# Fitting a nanobody to a bacterial Cu-Zn superoxide dismutase

A proline, set between a glycine and an arginine, offered its rigid, nonpolar ring as a landmark on a surface made mostly of loops. That surface belonged to the target, a bacterial Cu-Zn superoxide dismutase, and the binder was a nanobody (VHH).

Target sequence: MKYALLAAFGLVLLGATAFADSKAEADIINGQGEKIGTATFMEEGKGVKIAISVSKLSPGQHGLHIHAVGKCEGPNFTSAGGHLNPEGKKHGLESPEGPHAGDLPNLSVGPDGNAKTEITTDRVTLGEGKNSLFQPDGTALVIHVAEDDQKADPIGNAGPRAACGVIKKK

Starting nanobody: EVQLLESGGGEVQPGGSLRLSCAASGFTFSDSDQHWYRQAPGKQREWVSTIFPKGKIIYAESVKGRFTISRDNAKNTLYLQMSSLRAEDTAVYYCARDIDEELGKDVWGQGTLVTVKP

Predicted starting complex, target first:
Amino acid sequence: MKYALLAAFGLVLLGATAFADSKAEADIINGQGEKIGTATFMEEGKGVKIAISVSKLSPGQHGLHIHAVGKCEGPNFTSAGGHLNPEGKKHGLESPEGPHAGDLPNLSVGPDGNAKTEITTDRVTLGEGKNSLFQPDGTALVIHVAEDDQKADPIGNAGPRAACGVIKKK
Amino acid sequence: EVQLLESGGGEVQPGGSLRLSCAASGFTFSDSDQHWYRQAPGKQREWVSTIFPKGKIIYAESVKGRFTISRDNAKNTLYLQMSSLRAEDTAVYYCARDIDEELGKDVWGQGTLVTVKP
């Protein structure tokens, strides 16, 4: 009597489709196309942890947002579109009618022009859904020249865009 | 129709000073962000300074301490006082309002040439 061992092998292979934790990365460039740092995006609990390491920025507070188009064409980065805002809310972490899904706390840049920080947000996801970082048009992380006041629509008076990085799935 | 007209450019020696003006019309000047940009030969346009409606002022690091942005809301005029000028400040200078394409408010002037002699 010949045994058929084929069925057990087939089922094991289907069960081995690996999960990598969803991750993303952005190479951050300035308006002249020079790479000034990186950001990484990792799932953390109900949200996303964003680890940012950048240089060559003016000291002080800079508006920091996720934008709705994954294109970083210098010098102005208008190619990145507006803030990621699939729910049609107003700008600002302190706005009663906000925030945008892409709104983040300011990036603090030290006297040496460097910033290294971690930010957590539960308004975006590395998974599926309307607030996913993996939209059909992509997404980008944008650093503005000035502080975001976290109140004024549409960008908190953060001024022009100083740096941009396309958020890419890893 | 929104219009922005720069003036005050010219030739200057290193270390010299110039004052640029930008006459604005066709919009509520005091409610807009006002900007100076410049474009050196062979380079892309770069941001220089911004004044916000409530009076906050920011500068590019390369011009801090040498340039002063100001405005006169009664005259609808934006100014850039430039001092301690260097050869690398040679550029066409543009005024602009509301540089944010999702609002459709990107309006630029025609530019004024500043030449700092070698």

Every structure and every effect on binding described here came from computation, not experiment. Numbering is sequential along each chain and follows no antibody scheme.

At the start, the binder's His35 and Trp47 lay against that proline, target Pro160, with Trp47 also reaching Val145. In the binder's CDR2 loop, Phe52 rested on target Asn157 and Gly159, and Ile58 on Ala146. In CDR3, Asp100 met target Ile155 and formed a salt bridge with Arg161, while Glu102 touched target Gly82.

## Round 1: F52E

In a word, the prediction for F52E was worse. Binder Phe52 had covered target Asn157 and Gly159, whereas the glutamate variant could not be placed reliably. Glycine leaves its backbone open to a flat ring, for which a flexible, charged side chain was probably a poor substitute.

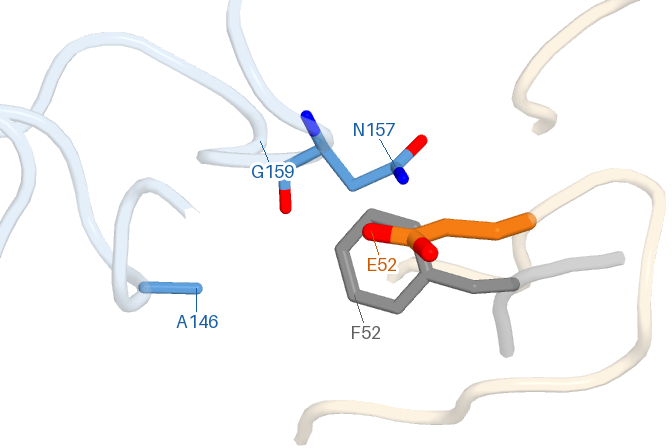
F52E is shown with the old side chain in gray, the new one in orange, and target Ala146, Asn157 and Gly159 in blue. Each close-up shows one of several predicted models, with close polar atoms joined by dashes; some don't hold up in repeat predictions, and the text doesn't count them.

## Round 2: F52S

Relative to the best design so far, still the starting one, F52S weakened the predicted association. No dependable arrangement of the complex emerged. Serine was presumably too small to cover target Asn157 and Gly159 as the ring had.

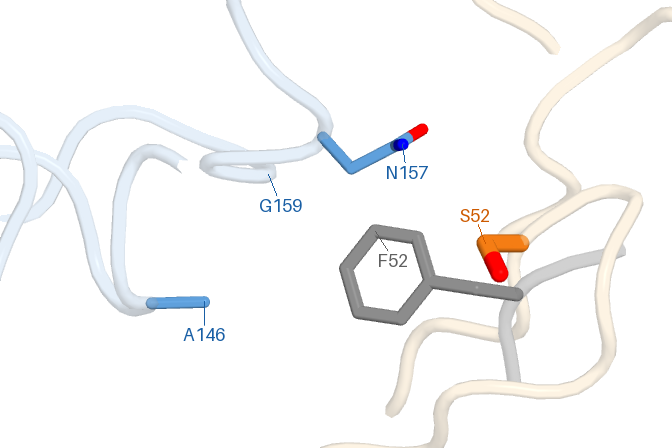
F52S is shown beside target Ala146, Asn157 and Gly159.

## Round 3: I58V

With I58V adopted, the target was expected to be held far more tightly. Valine, one carbon smaller, kept this CDR2 position against target Ala146. Elsewhere, binder Glu61 gained a backbone hydrogen bond to target Ser58, and binder Asp100 lost its salt bridge to Arg161. The smaller side chain may have let the surfaces settle together differently. The change was carried forward.

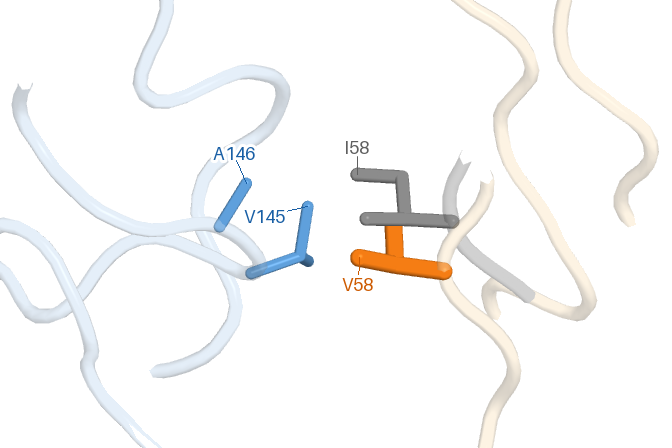
I58V is shown with target Val145 and Ala146.

## Round 4: T50N

For T50N, predicted binding deteriorated sharply against the best design so far. Binder Thr50, in CDR2, had only grazed target Pro160, yet the asparagine variant had no trustworthy placement. Threonine's compact, branched shape and its hydroxyl may together have suited this spot.

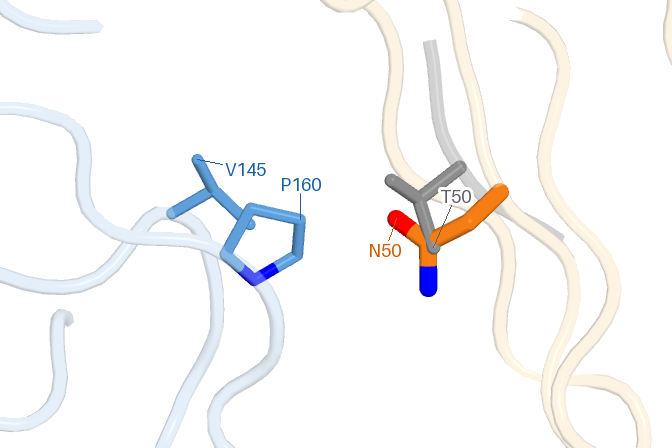
T50N is shown with target Val145 and Pro160.

## Round 5: I99N

Summed up in a word, the computed result of I99N was worse. Neither residue at this CDR3 position touched the target consistently. However, binder Glu61 lost its hydrogen bond to target Ser58, and binder Glu102 left Gly82. Trading a hydrophobic side chain for an amide may have disturbed the loop's shape.

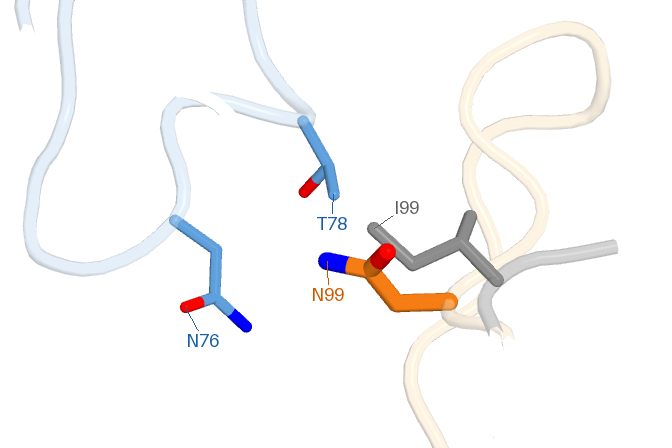
I99N is shown with target Asn76 and Thr78.

## Round 6: K56H

Compared with the best design so far, K56H greatly weakened the modelled association. Binder Lys56, in CDR2, had hydrogen-bonded to the backbone of target Asn157; with histidine, the binding geometry became uncertain. The shorter, stiffer side chain probably lacked lysine's reach.

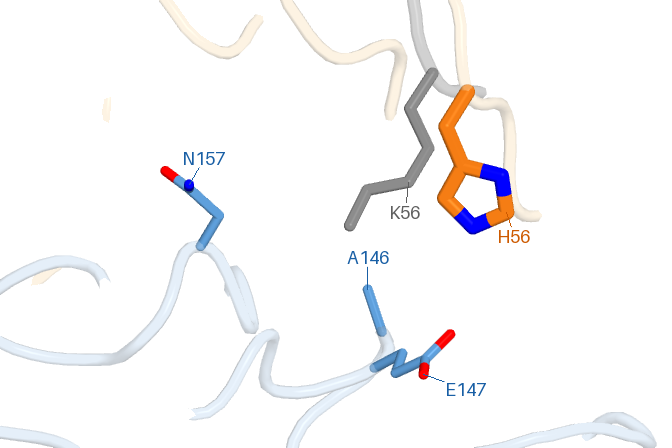
K56H is shown with target Ala146, Glu147 and Asn157.

## Round 7: E101K

With E101K in place, the target was predicted to be held more tightly. Binder Glu101, in CDR3, had made no lasting contact, while lysine brushed target Pro154. The neighbouring Asp100 gained packing against target Pro160 and Arg161, plus a hydrogen bond to the Arg161 backbone. Meanwhile, binder Arg45 and Glu102 parted from target Pro75 and Gly82, respectively. Removing an acid from a run of acidic residues may have helped the loop settle. The change was kept alongside I58V.

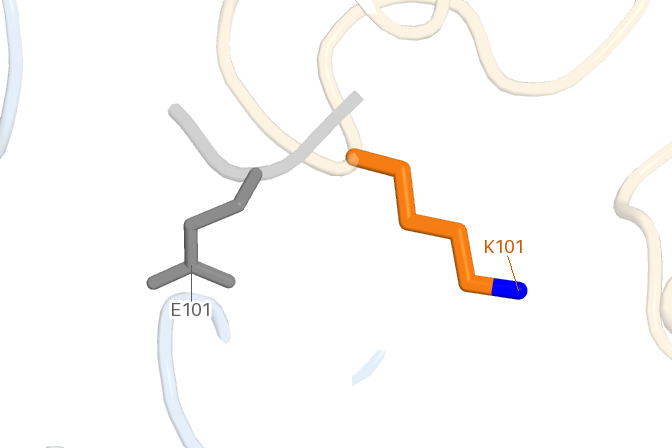
E101K is shown with the old binder laid onto the new pose and no target residue near enough to draw.

## Round 8: Y59W

For Y59W, computed binding declined from the best design so far. Binder Tyr59, in CDR2, had made a backbone hydrogen bond to target Ser58, which tryptophan merely skimmed. The larger ring may have nudged the main chain out of position.

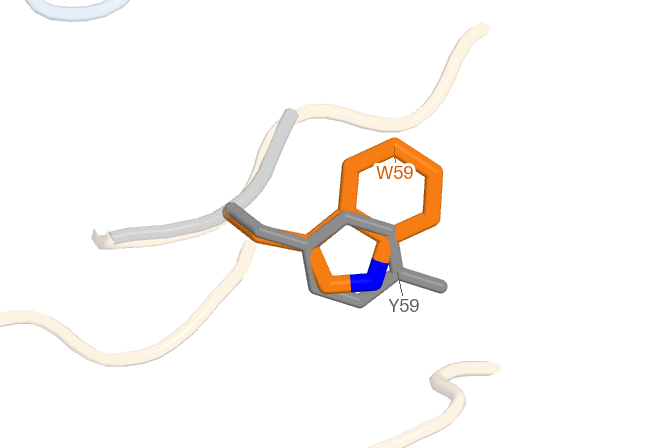
Y59W is shown with no target residue close enough to draw.

## Round 9: S32L

In short, the prediction for S32L was far worse. Neither serine nor leucine at this CDR1 position engaged the target steadily, so the contacts did not explain the loss.

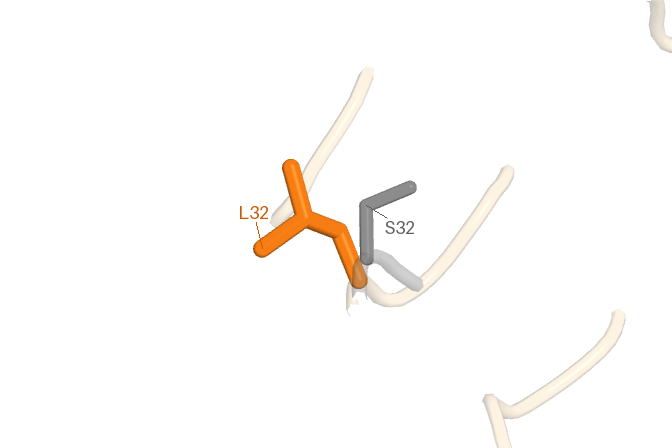
S32L is shown with no target residue within drawing range.

## Round 10: F52S

Relative to the best design so far, now carrying I58V and E101K, F52S greatly weakened the predicted association. By this stage binder Phe52 lay against target Ala146 as well as Asn157 and Gly159. The serine variant again found no convincing placement, suggesting that gains elsewhere could not make up for the ring.

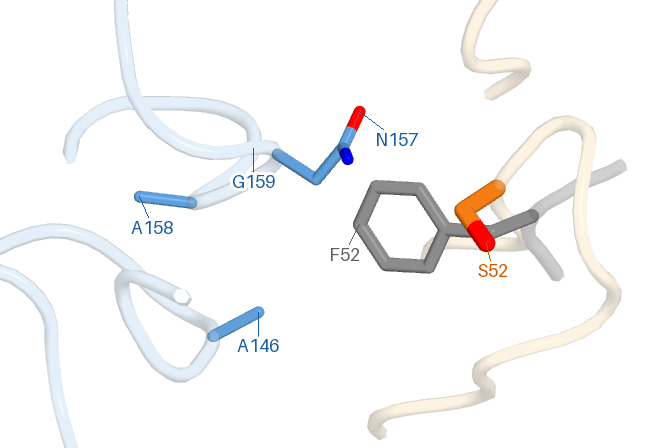
F52S is shown with target Ala146, Asn157, Ala158 and Gly159.

## Round 11: T50V

Had T50V been adopted, the target would have been held far more weakly, according to the prediction. Valine gave up threonine's light touch on target Pro160. Binder Phe52 also slipped off target Gly159, and binder Tyr59 lost its backbone hydrogen bond to Ser58. Because valine nearly matches threonine in shape, the hydroxyl probably mattered, perhaps by organizing CDR2. The earlier asparagine result suggested that polarity alone was insufficient.

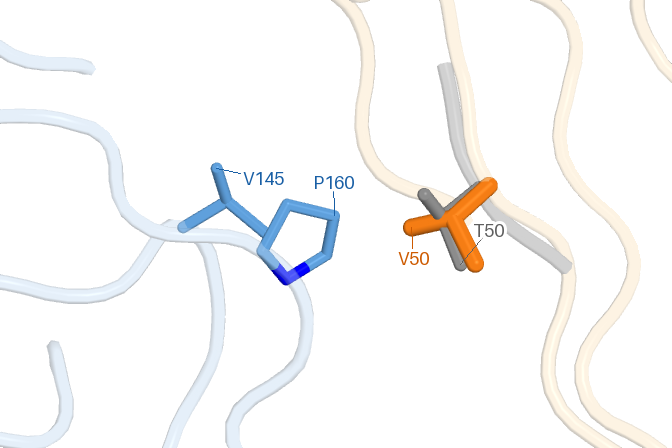
T50V is shown with target Val145 and Pro160.

## Round 12: F52L

For F52L, modelled binding fell far below that of the best design so far. Leucine only glanced against target Ala146 and Asn157 and missed Gly159. Binder Lys56 gained a salt bridge to target Glu147, while Gln44, in the binder's framework, lost its packing on Pro75. Hydrophobicity alone seemed inadequate here, since a branched side chain cannot present a ring's flat face.

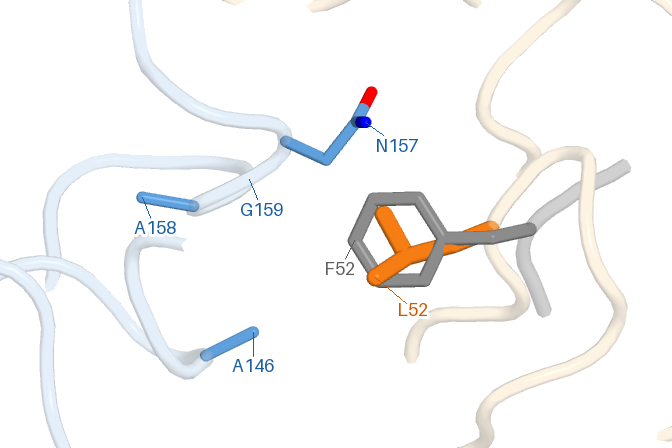
F52L is shown with target Ala146, Asn157, Ala158 and Gly159.

## Round 13: F52N

Put briefly, F52N was predicted to be far worse. Where binder Phe52 had spanned target Ala146, Asn157 and Gly159, asparagine left the complex without a well-defined arrangement. Its amide is planar, but was probably too small and polar to stand in for the ring.

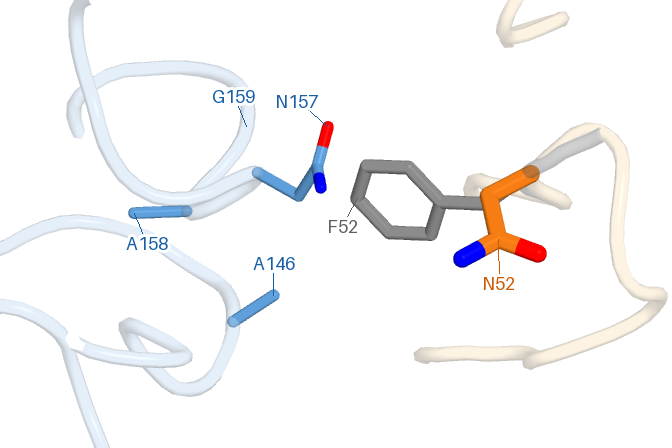
The F52N variant is laid onto the earlier design's pose, with target Ala146, Asn157, Ala158 and Gly159.

## Round 14: D100Y

Against the best design so far, D100Y severely weakened the computed association. Binder Asp100 had packed against target Pro160 and Arg161, hydrogen-bonded to the arginine's backbone and, in this design, formed a salt bridge with it. Tyrosine lay on target Ile155, Gly159 and Pro160 instead. Elsewhere, binder Arg45 replaced Gln44 at target Pro75, binder Glu102 regained Gly82, and binder Val58 lost Ala146. The new packing apparently could not repay the loss of the polar links to Arg161.

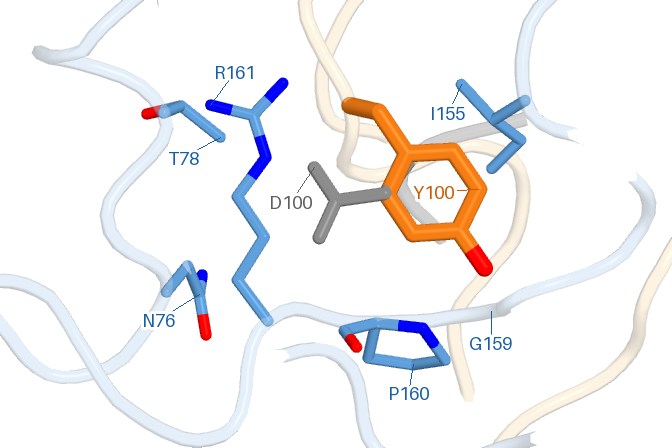
D100Y is shown with target residues including Ile155, Gly159, Pro160 and Arg161.

## Round 15: D98T

With D98T adopted, the target was expected to be held far more tightly. Neither residue at this CDR3 position kept steady contact with the target, but the neighbours rearranged. Binder Lys101 now packed against target Pro154 and Ile155, and binder Glu102 gained a backbone hydrogen bond to Arg161. In exchange, binder Ile99 and Asp100 came off Pro160, and binder Tyr59 lost its bond to Ser58. The benefit was probably indirect, with a neutral, branched residue reshaping the loop. The change was carried forward.

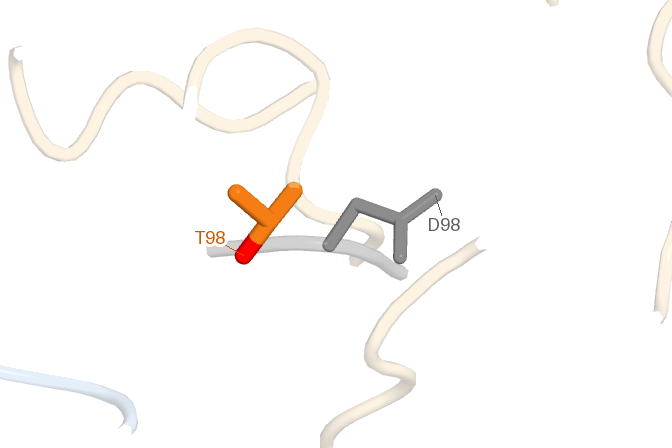
D98T is shown with no target residue near enough to include.

## Round 16: K101L

For K101L, predicted binding stayed about level with the best design so far. Leucine packed against target Pro154 and Ile155, as lysine had, and binder Gln44 gained packing on target Gln32. This suggested that lysine's hydrocarbon stem mattered more than its positive charge. Lysine was retained.

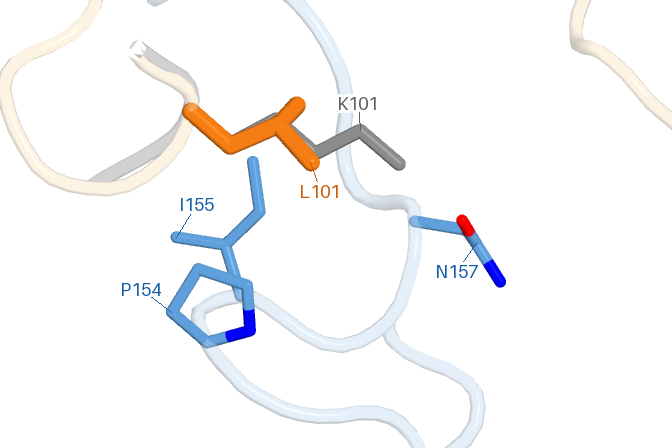
K101L is shown with target Pro154, Ile155 and Asn157.

## The resulting design

The overall best design, from round 15, combined I58V, D98T and E101K. It was predicted to bind far better than the start, and its interface was modelled with confidence.

Final nanobody: EVQLLESGGGEVQPGGSLRLSCAASGFTFSDSDQHWYRQAPGKQREWVSTIFPKGKIVYAESVKGRFTISRDNAKNTLYLQMSSLRAEDTAVYYCARTIDKELGKDVWGQGTLVTVKP

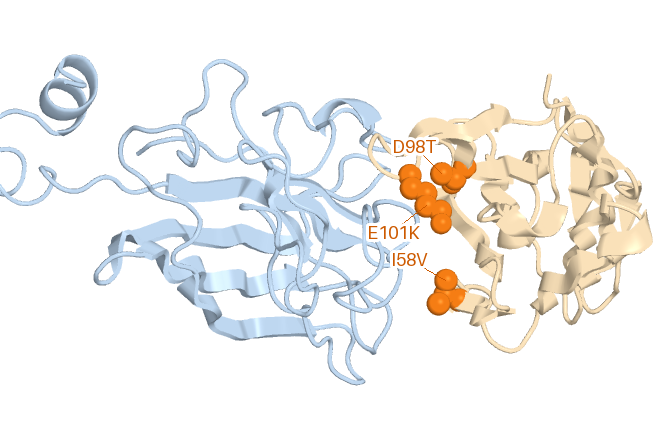
The whole final complex is shown with the target in pale blue, the binder in pale orange, and side chains that differ from the start as orange spheres.

## What this target wants from a binder

In the final model, binder His35 and Trp47 still covered target Pro160, while the framework's Gln44 and Arg45 made backbone hydrogen bonds to target Gln32, and Glu61 to target Ser58. None of these binder positions was varied.

In the binder's CDR2, the predictions favored a flat phenylalanine ring at 52 over target Ala146, Asn157 and Gly159, and lysine at 56 reaching the backbone of target Glu147 and Asn157. They also favored compact valine at 58, threonine at 50, and tyrosine over tryptophan at 59.

In CDR3, they favored threonine at 98, isoleucine at 99, aspartate at 100, and lysine or leucine at 101 against target Pro154 and Ile155. In that arrangement, binder Glu102 and Leu103 formed backbone hydrogen bonds to target Arg161.

The predictions disfavored small, polar or aliphatic replacements at binder position 52, histidine at 56, tyrosine at 100, leucine at 32, and the original acids at 98 and 101. They also argued against treating residues with little target contact as free to vary, since binder positions 32, 50 and 98 all had large computed effects.